A nanobody against a DUF1223 domain-containing protein

The surface that this nanobody covers on its target, a DUF1223 domain-containing protein from Aliiroseovarius, consists of a loop rich in aromatic residues, a helix bearing a lysine, and a second loop with backbone available for hydrogen bonding. Every structure and binding outcome described here is a computational prediction, and none is measured.

Target sequence: MRAVLPLILICAAWFGASTATAQQRPVTVVELFTSQGCSSCPPADALLGKLAEYDDILPLALHVDYWDYIGWKDTFANAANTKRQKAYAYGFGTRSIYTPQMVIGGIDQVVGSHAVKVMDLIHRQQAKPQRVVLLTTRVGNGGQRLRIERMTHLGLPAQMLVQIVRFLPRAQVDISRGENAGLSITSTNVVTDIQSVGVWDGMEAVEFELPSPIAPDGQASAIILQAARKGGYPGEILAAIKVE

Starting nanobody: QVQLVESGGGLVQAGGSLRLSCAVSGRISSDISAGWFRQAPGKEREFVATIFWDDGMTLYADSVKGRFTISRDTAKNMVFLQMNSLKIEDTALYYCAVRDKEKRSEEDVGSRITYWGQGTQVTVSS

Predicted starting complex, target first:
Amino acid sequence: MRAVLPLILICAAWFGASTATAQQRPVTVVELFTSQGCSSCPPADALLGKLAEYDDILPLALHVDYWDYIGWKDTFANAANTKRQKAYAYGFGTRSIYTPQMVIGGIDQVVGSHAVKVMDLIHRQQAKPQRVVLLTTRVGNGGQRLRIERMTHLGLPAQMLVQIVRFLPRAQVDISRGENAGLSITSTNVVTDIQSVGVWDGMEAVEFELPSPIAPDGQASAIILQAARKGGYPGEILAAIKVE
Amino acid sequence: QVQLVESGGGLVQAGGSLRLSCAVSGRISSDISAGWFRQAPGKEREFVATIFWDDGMTLYADSVKGRFTISRDTAKNMVFLQMNSLKIEDTALYYCAVRDKEKRSEEDVGSRITYWGQGTQVTVSS
């Protein structure tokens, strides 16, 4: 005779604080340095928009401020984006910057309109083994905590920057003057801010409290874990995830 | 105020070289860029090259990459444009420019102002 198991009452469930650990799908980061005042940039802006259709690619538009004096002030231009582009140039060992420029995974650069080369570099990044994992846990009151863990014994950089990137998913601007006069430009994932959360040495798992809210209304966010090169310049992006 | 004086323009045969100089006087911040622009007759002013004052990072128009080199001497407040392999289409009035931030109130809204020289003529003959 089979014994029937008694029904277990659910009363004990009210004692548990529910924490949920979410592992978002890792994304390959593509950073396009661009400008509304750059006549060769529209094809790269369009390519960036097509890349956003892939759920494993995070394309980001970083508007530089060094074209603003040529008849059109870029509405998204930010000196911080120009500083970031210069920091990449130092890491690449170059003395010149340009638009349109794509930086893929923090380590490869290409003219941003060269679609075949861009896709080849993305695929090379995606073929690399994952060395770290980024985990978010919802906490009480809608806040989030970020946990960073090593996945393998493969080597990691001595220092890695933990960064929140905030961006406008879609923005449209009608250009009335300058080299692009008469164009209506739709921009994808326009970066508005990059905030340093902390530094990780890759030894022990670490946790960071994320700001609440993580982004202003109408903006999205992502976490980027990025190597700090010798001299503090940005290097390889080890992991990135979108965060809500 | 900031004043810019160009020199070094002239007539040169195609394939030749020319070096432009720009003397920068007046108060400048550490966060400036200096550069060269050009205007051919009947055309709009176009960008040629920029150098950032604090770190020496450079930026070039595609039409001059590999042929022109911008440089600066921060001790003498000078900006230079070395023009090699000159072409007829390089014929223009060349302007020195300095872009500096404009001091404003304590609001976070800042803009930049551009100072222009009077220009120096470069004529490339066949």

Residues are numbered sequentially along each chain, without an antibody numbering scheme. The binder's framework residues F37 and F47 and its CDR3 face the target's aromatic loop, which includes Y66, W67, Y69 and I70. CDR2 reaches from that loop to K86, A89 and Y90 on the helix and to R95, S96 and I97 in the second loop. Each variant is made from the running best, initially the starting nanobody.

The first variant changes F to W at position 52 in CDR2, where the phenylalanine rests against the target's Y66, K86 and I97. It is predicted to outperform the starting design and becomes the running best. Tryptophan keeps the same neighbors, and its larger ring probably covers their nonpolar surfaces more fully.

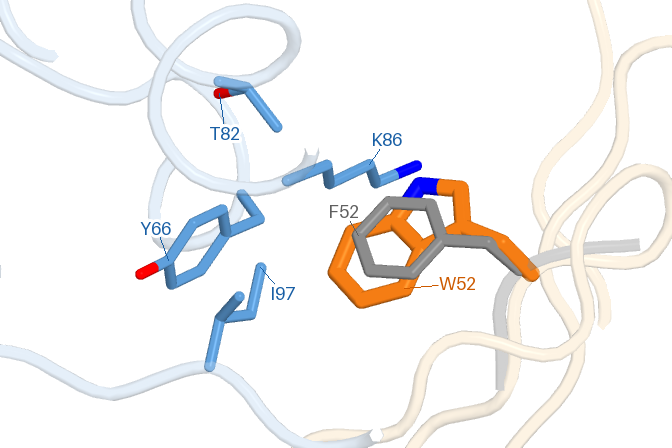
F to W at position 52 beside the target's Y66, T82, K86 and I97, with the old side chain gray, the new one orange and target residues blue. Throughout, dashed lines are the polar contacts of just the one model drawn; only those that persist from model to model count as bonds in the text.

The next variant combines W to R at position 52 with R to A at position 99, where the CDR3 arginine lies against the target's Y69. In predicted binding it is far inferior to the running best and is discarded. No reliable bound arrangement emerges. Arginine may sit poorly beside the target's positive K86, and alanine offers Y69 little surface, but the two effects cannot be separated.

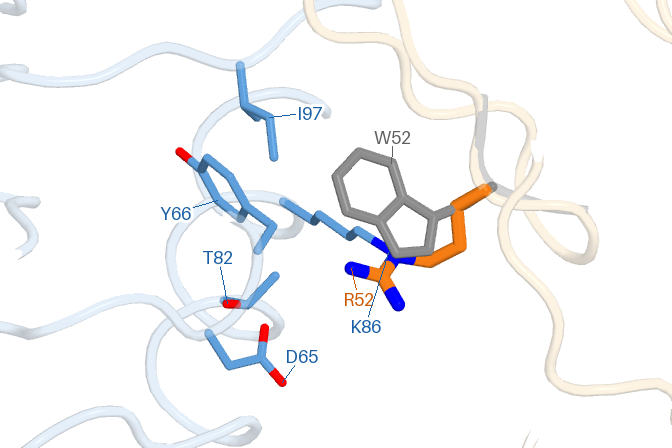
W to R at position 52, laid onto the earlier design's pose, with the target's Y66, K86 and I97.

Another CDR2 variant changes D to Y at position 55 and G to N at position 56. The aspartate forms a salt bridge with the target's K86 and both touches and hydrogen-bonds to Y90, while the glycine grazes R95. The pair is a large predicted step backward and is dropped. The binder's placement becomes uncertain, perhaps through loss of the charge pair or of glycine's backbone freedom.

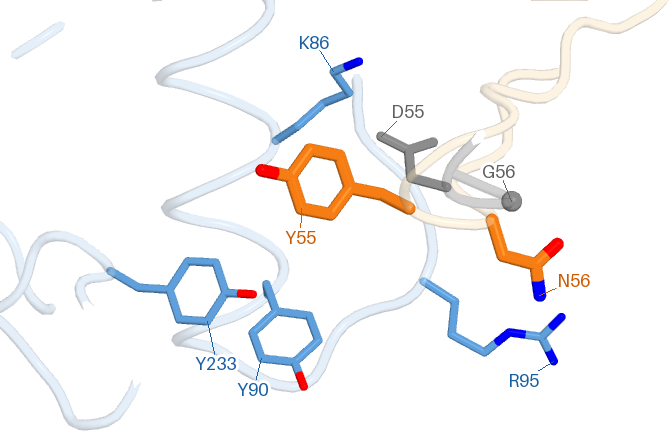
D to Y at position 55 and G to N at position 56, near the target's K86, Y90 and R95.

D to V at position 55 alters the partner of the target's K86 and Y90 on its own. It leaves a much weaker binder in the prediction, with no dependable pose, and is rejected. Replacing this aspartate can thus be costly by itself, most likely because valine cannot balance the lysine's charge.

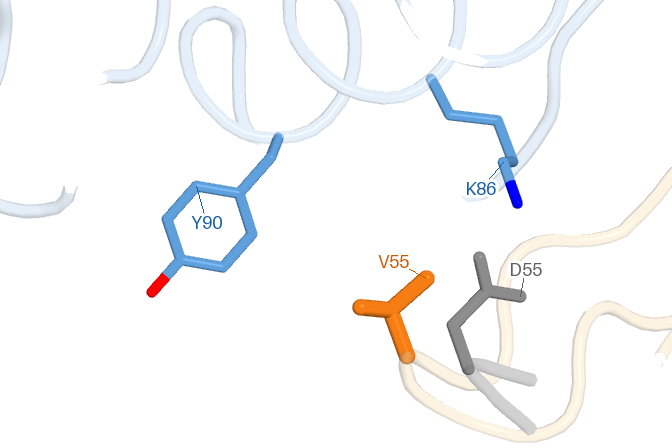
D to V at position 55, with the target's K86 and Y90.

T to S at position 58 concerns a CDR2 residue whose backbone pairs with that of the target's R95 and I97, with further hydrogen bonds to the R95 backbone and to S96. Predicted affinity is about the same, so threonine stays. Serine keeps the bonds to R95 and I97 and loses the one to S96, which the binder's Y60 now touches. The threonine methyl group appears dispensable.

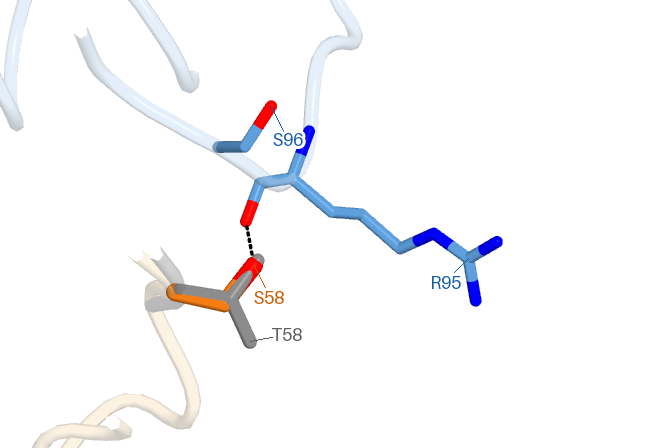
T to S at position 58, with the target's R95 and S96.

In CDR3, a variant changes K to R at position 103, S to L at position 111 and T to N at position 114. Only the threonine reaches the target, brushing Y69. Binding is expected to be comparable, and the running best stands. The leucine settles against Y69 while the other two new residues make no lasting contact, so an added contact need not bring a net gain.

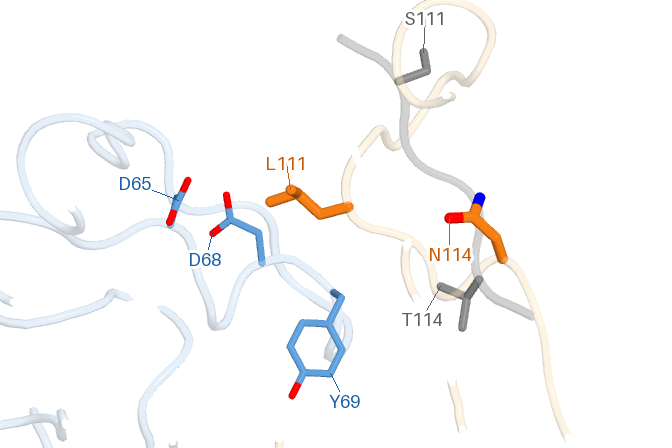
S to L at position 111 and T to N at position 114 near the target's D65, D68 and Y69, with the old binder laid onto the new pose.

The following variant pairs R to I at position 99 with T to E at position 114. The arginine leans on the target's Y69, and the threonine just reaches it. This variant is computed to outperform the running best, and both replacements are carried forward. Isoleucine stays against Y69, while glutamate has no persistent partner. A compact nonpolar group may suit the tyrosine ring better, although the glutamate could also contribute.

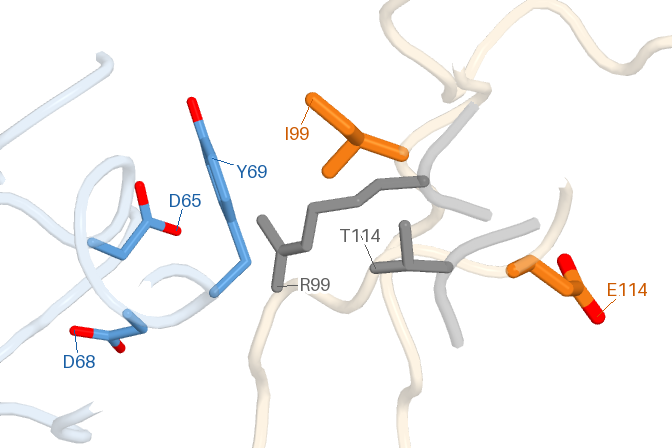
R to I at position 99 and T to E at position 114, near the target's D65, D68 and Y69.

I to R at position 99 comes next, with R to Y at position 112. The isoleucine contacts the target's Y69, which the old arginine at 112 only skims. The combination is predicted to be inferior and is set aside. The restored arginine still meets Y69, and the new tyrosine holds no contact. This fits a preference for isoleucine at 99 without isolating it.

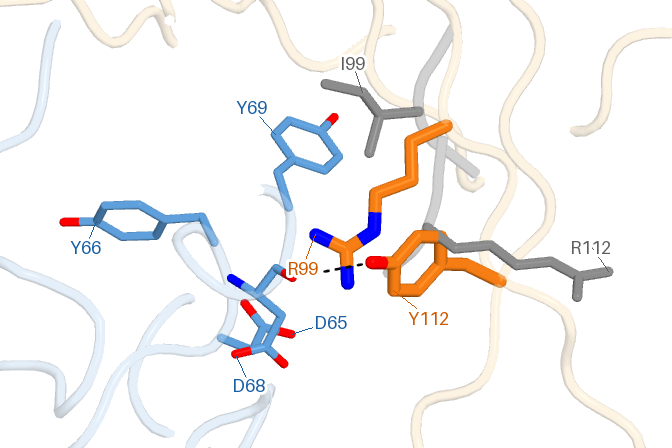
I to R at position 99 and R to Y at position 112, with the target's D65, Y66, D68 and Y69.

L to Y at position 59 replaces a CDR2 leucine nestled against the target's Y66, W67 and I97. The modelled result is a large step backward, and leucine remains. Tyrosine keeps those neighbors, reaches the target's Y98 and hydrogen-bonds to its W67 and T99, but the binder's F47 loses touch with W67. The ring may be too bulky here, disturbing the fit more than its new bonds repay.

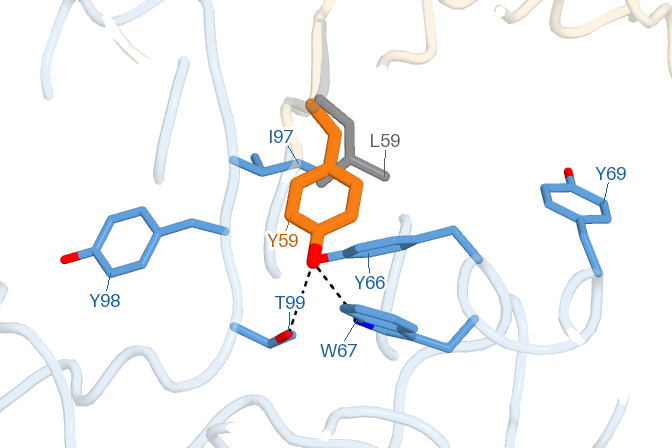
L to Y at position 59 among the target's Y66, W67, I97, Y98 and T99.

A further variant changes D to N at position 55, I to R at position 99 and S to N at position 111. On the target, the aspartate engages K86 and Y90, the isoleucine meets Y69, and the serine lightly touches D65 and Y69. The set yields a much weaker predicted binder and is not kept. Its pose is unresolved. Asparagine preserves aspartate's shape without its charge, which again suggests a role for the salt bridge, though the other replacements may share responsibility.

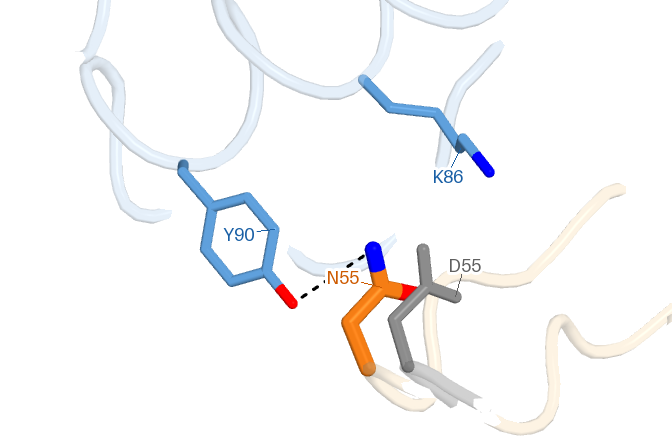
D to N at position 55, with the target's K86 and Y90.

V to N at position 109 alters a CDR3 residue in marginal contact with the target's K73. Computed affinity is diminished, so valine is retained. Asparagine makes the same faint contact, and the interface offers no explanation for the loss.

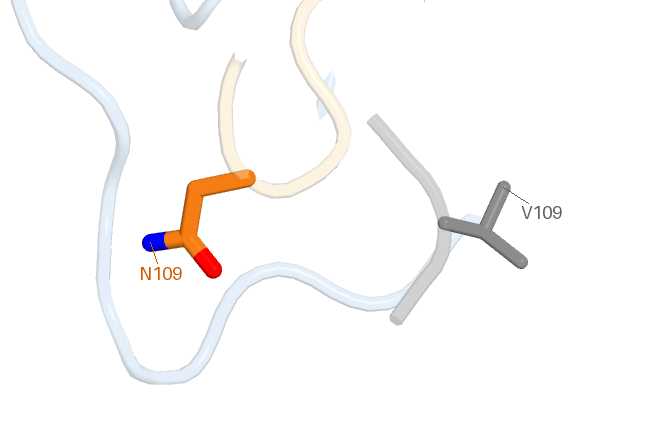
V to N at position 109, with the old binder laid onto the new pose and no target residue close enough to draw.

M to Q at position 57 is combined with S to G at position 111. The CDR2 methionine lies among the target's K86, A89, Y90, R95, S96 and I97, while the serine grazes D65 and Y69. Binding is predicted to be far poorer, and neither replacement is adopted. The complex has no trustworthy pose. A polar amide plausibly suits this niche less than methionine does, but glycine might also loosen CDR3.

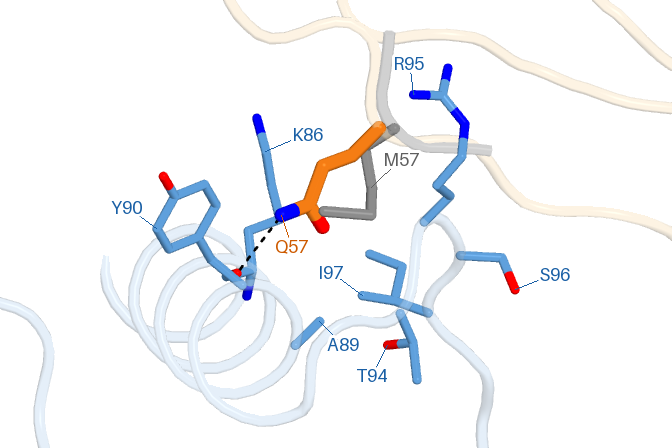
M to Q at position 57 among the target's K86, A89, Y90, R95, S96 and I97.

Within CDR2, a variant changes W to L at position 52, D to I at position 55 and M to E at position 57. All three old residues meet the target's K86, the tryptophan also touching Y66 and I97, the aspartate Y90, and the methionine its niche between helix and loop. It underperforms the running best by a wide predicted margin and is abandoned. No convincing pose is found. Losing a ring and a salt bridge while placing a charge in the niche could each do harm.

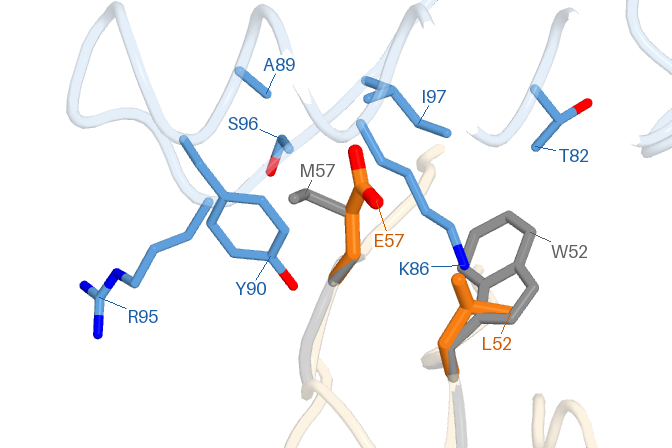
M to E at position 57 and W to L at position 52, laid onto the earlier design's pose, with the target's K86, A89, Y90 and I97.

Another variant changes L to I at position 59, S to R at position 111 and I to P at position 113. The leucine sits against the target's Y66, W67 and I97, the serine brushes D65 and Y69, and the CDR3 isoleucine rests on Y69. Predicted binding is superior to the running best, and all three are kept. I59 preserves the leucine's contacts, P113 only skirts Y69, and the binder's W52 now reaches the target's T82. R111 forms backbone-to-backbone hydrogen bonds with the target's D68 and I70. These may anchor CDR3, perhaps helped by proline's rigidity, but no single replacement can be credited.

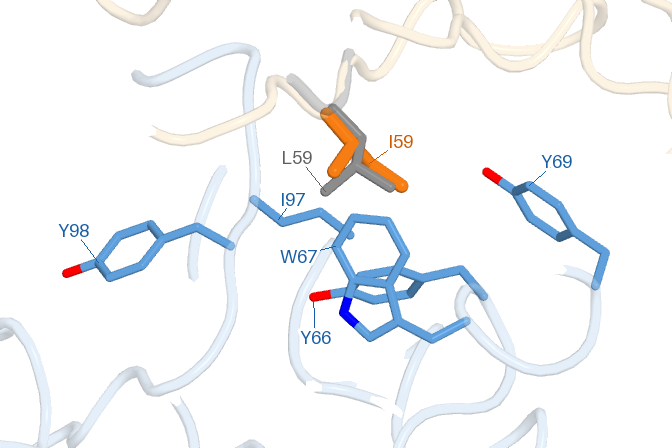
L to I at position 59, with the target's Y66, W67, Y69, I97 and Y98.

This variant is the best overall, with a confidently modelled interface and far better predicted binding than the start. It carries W52, I59, I99, R111, P113 and E114.

Final nanobody: QVQLVESGGGLVQAGGSLRLSCAVSGRISSDISAGWFRQAPGKEREFVATIWWDDGMTIYADSVKGRFTISRDTAKNMVFLQMNSLKIEDTALYYCAVIDKEKRSEEDVGRRPEYWGQGTQVTVSS

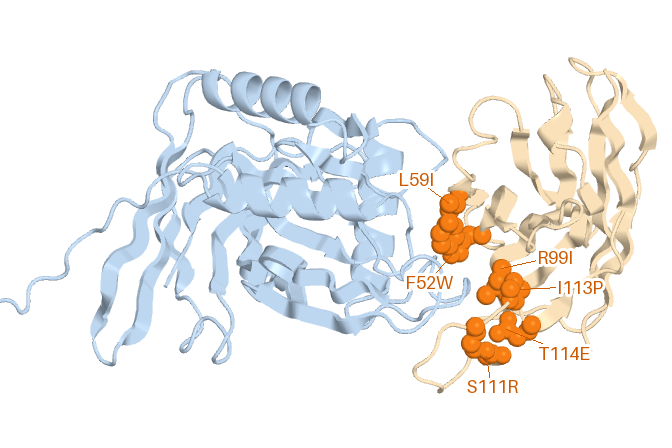
The final complex, with the target pale blue, the binder pale orange and side chains that differ from the start as orange spheres.

The predictions favor a binder whose CDR2 carries the interface: a large aromatic at 52 against the target's Y66, K86 and I97, aspartate at 55 opposite K86, and a medium aliphatic side chain at 59 beside W67, which framework F47 also touches. Threonine or serine serves at 58, where the backbone pairs with the target's R95 and I97. Methionine at 57 is the safest choice, although it is never replaced alone. In CDR3, the favored combination has isoleucine at 99 against the target's Y69 and backbone bonds from 111 to D68 and I70. The predictions argue against losing the charge at 55, tyrosine at 59 and asparagine at 109 and, less certainly, against arginine or leucine at 52 and polar side chains at 57.